# An antibody interface with bleomycin resistance protein

A tyrosine stands out in a loop of the bacterial bleomycin resistance protein, just after a threonine and two places before an arginine. This loop and the nearby helices form the site for an antibody Fv. All structures and outcomes here come from computation, and none from laboratory measurement.

Target: MPSRFSRTTPVLRIFDIAKAREFYLDYLGFRLDWEHRFEPDLPLYMQVSRDDAVLHLSEHHGDCSPGAKLLLDTTGLRDYHAELAAKGYTYLRPGLETPPWGGLTMTVTDPFSNRIVFTERTDETIGV

Starting Fv: VH: EVTLKESGPALVKPTQTLTLTCTFSGFSLDDSFSGVGWIRQPPGKALEWLANIHYNDEKAYNPSLKNRLTISKDTSKNQVVLTMTNMDPVDTATYYCARSKTIKDEVWGQGTMVTVSS VL: DIQMTQSPSSLSASVGDRVTITCLASEDIYFYLAWYQQKPGKAPKLLIYAASYLRSGVPSRFSGSGSGTDYTLTISSLQPEDFATYYCQQLYSYSWTFGGGTKVEIK

Structure prediction before any mutation:
């Protein structure tokens, strides 16, 4: 049977559970799907999601390095920007930008230097 | 229901320090994204933002007034306190406190008039 | 610091008129803009947030538009209860700067 790749699930390095929950759950509006800790004093690992986007957040130093960058394909980015702009999150005020090739982008940076670039492309596919 | 009420002196002499207290109910300043700000309005003039303080103790001050302003909070008493030094007759205004958690849920107090005169 | 220039400072209009109020920011504020209505003796009330989103309970004759540095409040058909002073506010920077206000008088 031919192999087939499908969804990628990024693993992002975190260092502070409370700041991670504030950023991903309260600010970005992801839901907590599950969390796992082998013992009460060991590092936490969790899955968060919104729509089809699924992320893993890990306190384990061996799972990943901090400062990852993701591109996340998005529709309705103007509305999502307004959702974030309405919140009083004091560490970040992301801009909504129009790149030269069209569409919209918005970059957020979490407390651990991981970046998510929300990207909305136009339906214009002229010459492609 | 979220409510805020400003309290402090109605009359202040020039050079004195004004202390205003915002007492609120229906929310905690420990709630994520919660903030309380102070805005003033001289009679017949535009709104002027003064200062704000947030759930994570971040503070911001109007740059033209920051040498005169101090903002603090007492979360256990549901209070935010603004202190403004060296009052002058031009500081005569209605002083409002306002709560912001999300901008769409913003609530203002009724305001308190402070007159600065000899 | 971000300055907000609001125009006009006042206007007179008849019931049913379309009214347009403009705010210019000294730099891009990325839709971090609110519009307020203030009636005499009252605290300001939020009408529009994030440049174009109506607060719950605000009549649909109010609309907000714009981007970058240029933002507009429109009242599509002025009503007698719309006599008030209107303010814009930028929320992009930590200094929450207000515009100078626009007094709307109904003839």
């Amino acid at each position: 049977m031919p192999s087939r790749f499908s969804r990628t699930t990024p693993v992002l390095r975190i260092f502070d559970i409370a700041k991670a929950r504030e950023f991903y759950l309260d600010y970005l509006g992801f839901r907590l799907d599950w969390e796992h800790r082998f013992e009460p004093d060991l590092p936490l690992y969790m899955q968060v999601s919104r729509d089809d986007a699924v992320l893993h957040l890990s306190e384990h130093h061996g799972d990943c390095s901090p400062g990852a960058k993701l591109l996340l394909d998005t529709t309705g980015l103007r509305d999502y920007h307004a959702e974030l702009a309405a919140k009083g999150y004091t560490y970040l005020r992301p801009g909504l930008e129009t790149p030269p090739w069209g569409g919209l982008t918005m970059t957020v940076t979490d407390p651990f230097s991981n970046r998510i670039v929300f990207t909305e492309r136009t339906d214009e596919t002229i010459g492609v | 229901e979220v409510t805020l009420k400003e309290s402090g002196p109605a009359l202040v002499k020039p050079t004195q320090t004004l202390t205003l207290t915002c007492t609120f109910s229906g929310f905690s300043l420990d709630d994520s994204f919660s903030g309380v700000g102070w805005i003033r309005q001289p009679p017949g003039k535009a709104l002027e933002w003064l200062a704000n303080i947030h759930y994570n103790d971040e503070k911001a001050y109007n740059p033209s007034l920051k040498n005169r302003l101090t903002i603090s909070k007492d979360t256990s008493k549901n209070q935010v306190v603004l202190t403004m030094t060296n009052m002058d007759p031009v500081d005569t205004a209605t002083y409002y406190c306002a709560r912001s958690k999300t901008i769409k849920d913003e609530v203002w107090g009724q305001g308190t008039m402070v007159t600065v005169s000899s | 610091d971000i300055q907000m220039t609001q125009s006009p400072s006042s206007l007179s209009a008849s019931v049913g008129d379309r009214v347009t109020i403009t705010c210019l920011a000294s730099e891009d504020i990325y839709f971090y803009l609110a519009w307020y209505q203030q009636k005499p003796g009252k605290a300001p009330k939020l009408l529009i947030y994030a440049a174009s989103y109506l607060r719950s309970g605000v009549p649909s004759r109010f609309s907000g538009s714009g981007s970058g540095t240029d933002y507009t409040l429109t009242i599509s058909s002025l009503q007698p209860e719309d006599f008030a002073t209107y303010y814009c506010q930028q929320l992009y920077s930590y200094s929450w700067t207000f515009g100078g206000g626009t007094k709307v008088e109904i003839k």

Numbering is sequential along each chain. H: and L: mark the antibody's heavy and light chains, and target residues have no prefix. Each variant is made from, and compared with, the best design so far, called the parent.

## CDR-H2 and CDR-H3 at the target loop

H:N56F/H:K101Y puts aromatic rings in place of an asparagine that hydrogen-bonds to Tyr91 and a lysine that grazes Gly88. Predicted affinity is far lower, and no reliable binding arrangement emerges. Phenylalanine cannot supply the side-chain hydrogen bond, but either mutation could be responsible.

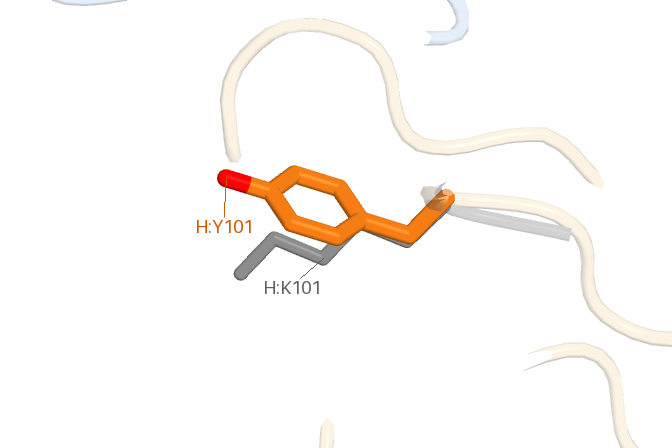
H:K101Y is overlaid on the parent's pose with no target residue near enough to draw; close-ups show old side chains in gray, new ones in orange and target residues in blue. These views use one predicted model apiece and draw its polar contacts as dashes; some don't hold up in repeat predictions, and the text doesn't count them.

## CDR-L1 between helix and loop

L:Y32V replaces a tyrosine that lies against Ala85 and Arg93 and hydrogen-bonds to the Pro94 backbone. The variant ranks far worse and cannot be placed with confidence. Valine probably lacks the reach for these contacts, and it has no hydroxyl.

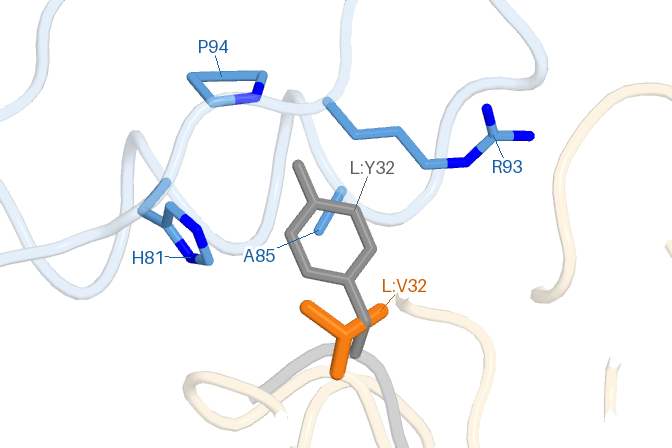
L:Y32V is overlaid on the parent's pose beside His81, Ala85, Arg93 and Pro94.

L:F31L changes a phenylalanine with no consistent target contact. Predicted affinity is much higher, and this variant becomes the parent. Leucine rests against Ala82, while neighboring L:Tyr30 gains contact with Leu96. A smaller, flexible hydrophobic group seems to fit the helix surface better than a ring.

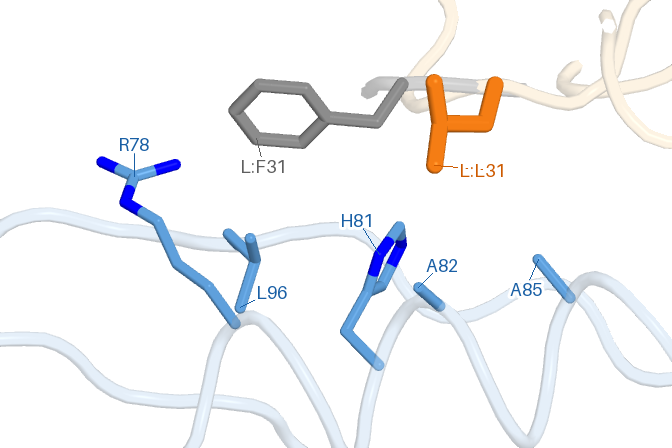
L:F31L is shown with His81, Ala82, Ala85 and Leu96.

L:Y32I removes the tyrosine that now contacts Ala85, Arg93 and Pro94 and still bonds to the Pro94 backbone. It comes out far behind in the prediction. Isoleucine keeps only Arg93, although H:Ser32 gains contact with Lys19. Together with valine, this suggests that a branched hydrocarbon cannot stand in for the ring and its hydroxyl.

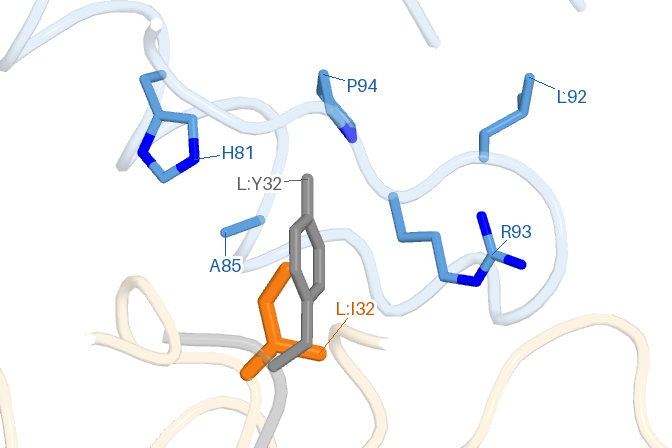
L:Y32I appears beside Ala85, Arg93 and Pro94.

## The heavy chain around Glu22 and Tyr91

H:F33N/L:Y92D exchanges two aromatics for small polar residues. In this parent, H:Phe33 nestles among Glu22, Phe23, Tyr89, Tyr91, Leu92 and Pro111, while L:Tyr92 touches Gly95 and bonds through its backbone to Arg93. The variant is a much poorer predicted binder, with no dependable pose. Lost nonpolar packing is a plausible cause, though the two effects cannot be separated.

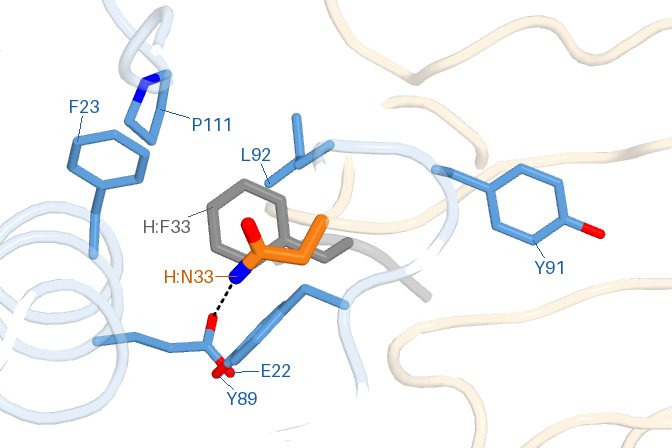
H:F33N is drawn among Glu22, Phe23, Tyr89, Tyr91, Leu92 and Pro111.

H:D30G removes an aspartate side chain that only brushes Lys19. Predicted affinity is essentially unchanged, and the parent stays. Glycine is just as peripheral, so the negative charge apparently contributes little.

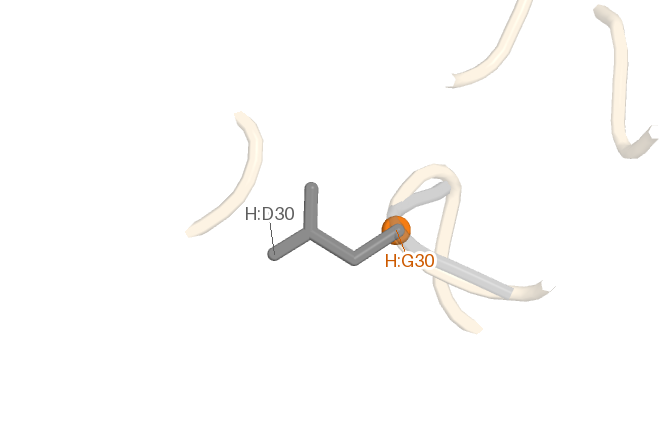
H:D30G is shown with no target residue close enough to draw.

H:Y55G removes a ring that leans on Tyr91. This variant ranks far worse. Glycine makes no lasting contact, H:Ser100 loses its packing against Thr90, and H:Asp31 sits near the similarly charged Glu22. The ring may both cover Tyr91 and help position the surrounding loops.

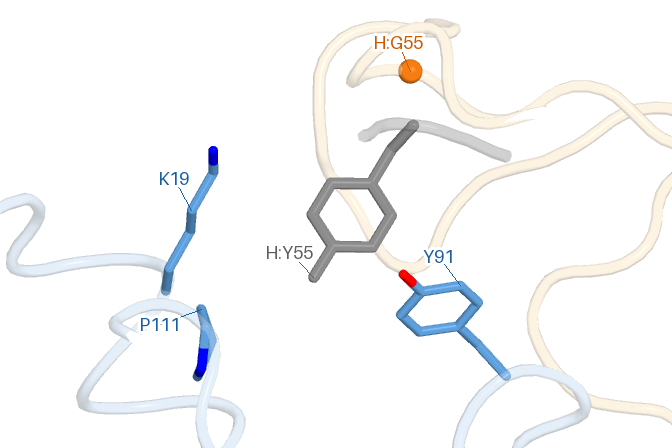
H:Y55G appears with Lys19, Tyr91 and Pro111.

## The light chain from His81 to Leu96

L:Y49V shortens a framework tyrosine that just reaches Ala86. Predicted affinity is much lower. Valine skims Gly88, and H:Ile103 loses contact with Thr90, but these small changes do not explain so large a loss.

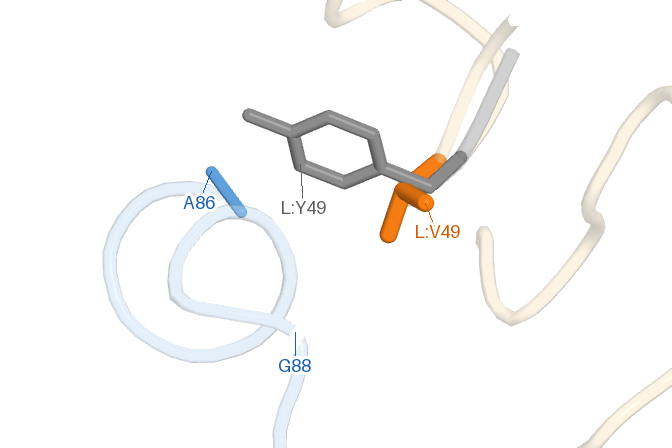
L:Y49V is drawn beside Ala86 and Gly88.

L:Y94Q replaces a ring resting against Tyr91 and Arg93. The prediction puts it about level with the parent, which is retained. Glutamine only grazes Arg93, and H:Ile103 again leaves Thr90. Some visible contacts evidently add little.

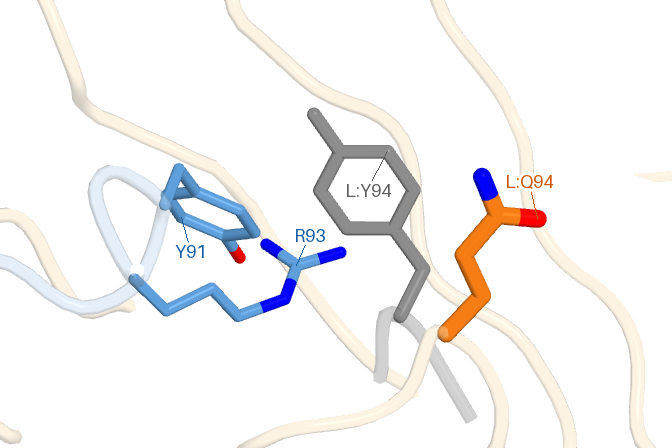
L:Y94Q is shown with Tyr91 and Arg93.

L:L31Y puts a ring where leucine meets Ala82. The result is a far poorer predicted binder. Tyrosine loses Ala82 and scarcely reaches His81. Like the original phenylalanine, it may be too bulky or rigid to settle against the helix.

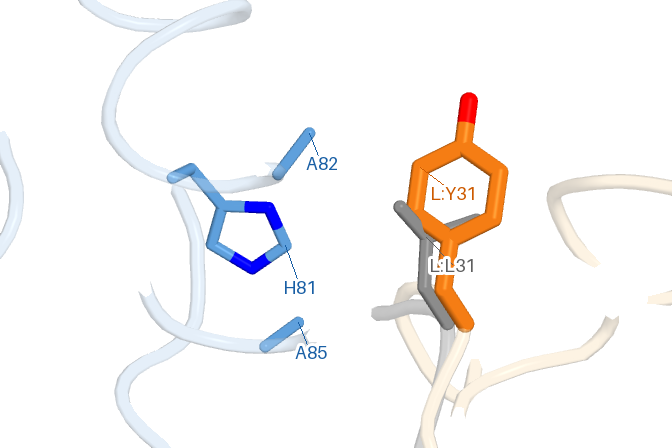
L:L31Y appears beside His81, Ala82 and Ala85.

L:Y30T/L:Y53W changes two tyrosines. L:Tyr30 covers Gly95 and Leu96 and hydrogen-bonds to the Leu96 backbone, while L:Tyr53 sits against Ala86. The pair comes out far behind in the prediction, and its placement is uncertain. Threonine may be too short, tryptophan too large, or both.

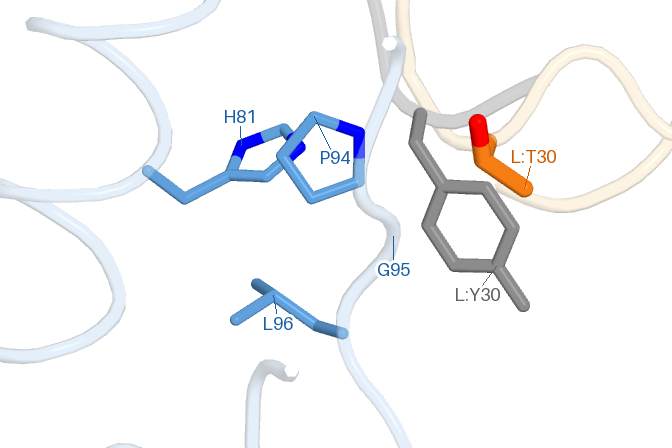
L:Y30T is drawn with His81, Pro94, Gly95 and Leu96.

## Contacts at Thr90, Ala82 and Phe23

H:S100T/L:S93D alters a heavy-chain serine that touches and hydrogen-bonds to Thr90, and a light-chain serine at the fringe of Arg93. The variant ranks about the same and is not kept. H:Thr100 bonds to Thr90 through its own backbone, H:Ser32 gains Lys19, and H:Ile103 loses Thr90. L:Asp93 hardly meets Arg93, so the opposite charges probably offer little benefit.

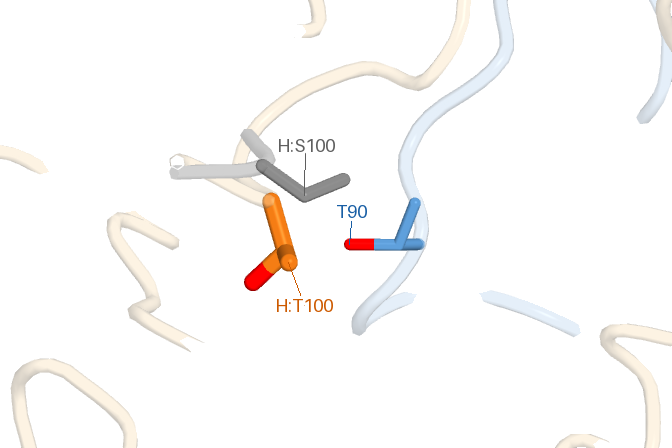
H:S100T is shown next to Thr90.

L:L31N swaps the leucine on Ala82 for a polar residue of similar size. Predicted affinity is lower. Asparagine finds no stable partner, although L:Tyr49 gains contact with Gly88. Alongside the aromatic results, this suggests that both moderate size and nonpolar character matter here.

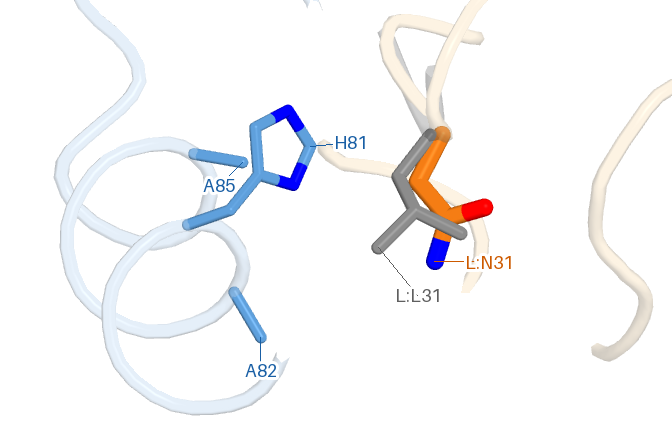
L:L31N appears with His81, Ala82 and Ala85.

H:F33Y adds a hydroxyl to the ring lying among Glu22, Phe23, Tyr89, Tyr91, Leu92 and Pro111. Predicted affinity hardly moves, and the parent stays. Tyrosine gives up Phe23 and Pro111 but keeps the rest, while H:Ile103 loses Thr90. Either ring seems able to provide the main packing.

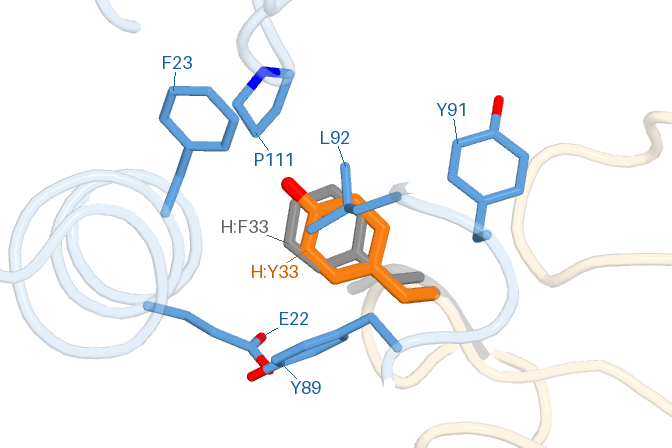
H:F33Y is drawn among Glu22, Phe23, Tyr89, Tyr91, Leu92 and Pro111.

## The heavy chain along Lys87 to Tyr91

H:K101T/H:I103E changes two residues whose backbones hydrogen-bond to the target's backbone, at Thr90 and Gly88 respectively. In this parent, H:Lys101 also forms a salt bridge with Glu22 and touches Tyr89, while H:Ile103 lies against Gly88 and Thr90. The variant ranks far worse, and no trustworthy complex is predicted. Losing the salt bridge or putting a charge at a packing position could each unsettle the backbone pairing.

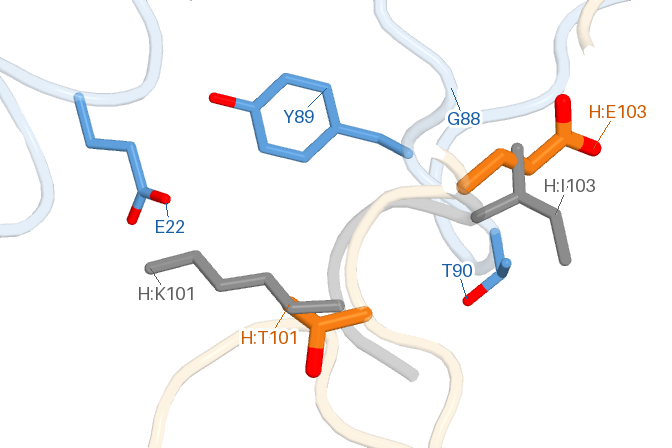
H:K101T/H:I103E is shown with Glu22, Gly88, Tyr89 and Thr90.

H:H54Y/H:K104F replaces a histidine against Tyr91 and a lysine in glancing contact with Ala86 and Lys87. It is a much poorer predicted binder, without a well-defined pose. Crowding near Tyr91 is one possibility, but neither mutation is tested alone.

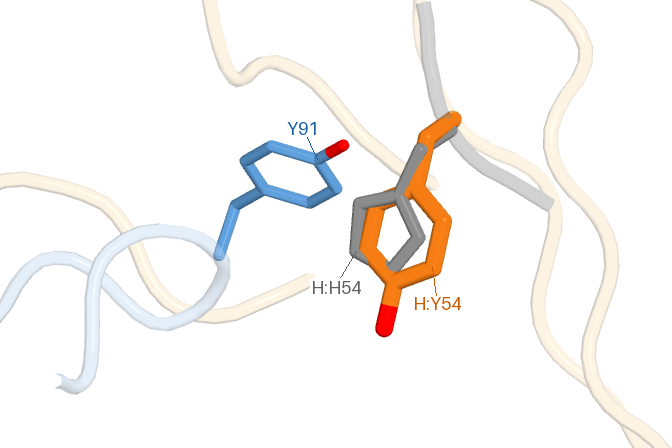
H:H54Y is overlaid on the parent's pose beside Tyr91.

H:S32A/H:I103L changes a serine that brushes Lys19 and Glu22, and the isoleucine that contacts Gly88 and Thr90. The variant comes out ahead in the prediction and becomes the parent. Alanine settles against Lys19, while leucine keeps the Gly88 backbone bond and the Thr90 contact. H:Ser100 gains a bond from its backbone to Thr90, H:Lys104 meets Lys87, and L:Tyr49 meets Gly88. The pair may let CDR-H3 seat more closely, though neither mutation can be credited alone.

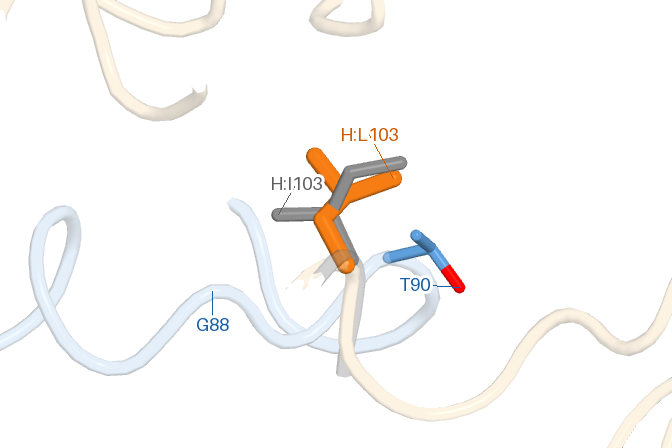
H:I103L appears beside Gly88 and Thr90.

## The interface as a whole

The best design overall carries L:F31L and H:S32A/H:I103L. Its predicted affinity is far higher than that of the start, and its interface is modelled with confidence.

Final Fv: VH: EVTLKESGPALVKPTQTLTLTCTFSGFSLDDAFSGVGWIRQPPGKALEWLANIHYNDEKAYNPSLKNRLTISKDTSKNQVVLTMTNMDPVDTATYYCARSKTLKDEVWGQGTMVTVSS VL: DIQMTQSPSSLSASVGDRVTITCLASEDIYLYLAWYQQKPGKAPKLLIYAASYLRSGVPSRFSGSGSGTDYTLTISSLQPEDFATYYCQQLYSYSWTFGGGTKVEIK

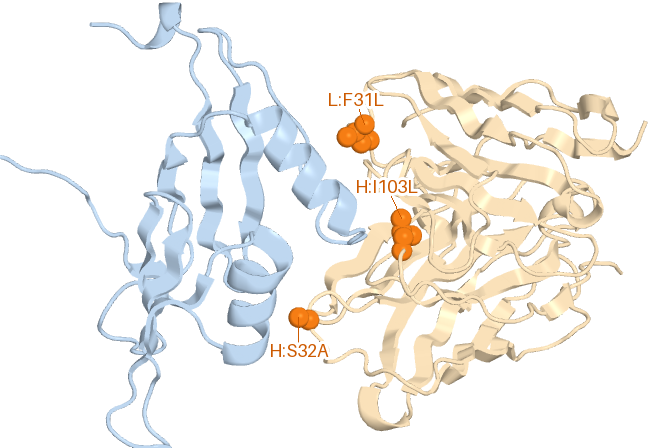
The final complex shows the target in pale blue and the binder in pale orange, with the side chains from L:F31L and H:S32A/H:I103L as orange spheres.

On the light chain, the predictions favor a medium-sized aliphatic residue, L:Leu31, against Ala82, over rings or a polar amide. They favor L:Tyr32 for spanning Ala85 and Arg93 and bonding to the Pro94 backbone. Framework L:Tyr49 is also preferred to valine, for unclear reasons.

On the heavy chain, they favor phenylalanine or tyrosine at H:33, in the patch around Tyr89 and Leu92, and the ring of H:Tyr55 against Tyr91. Evidence from paired mutations is less specific, but supports small, nonpolar H:Ala32 together with aliphatic H:Leu103. It also argues for keeping positively charged H:Lys101 near Glu22, H:His54 and H:Asn56 at Tyr91, and L:Tyr30 at Leu96.

H:Asp30 and L:Tyr94 tolerate the replacements tried. The changes the predictions most clearly disfavor are stripping the ring from L:Tyr32, L:Tyr49 or H:Tyr55, and putting one in place of L:Leu31.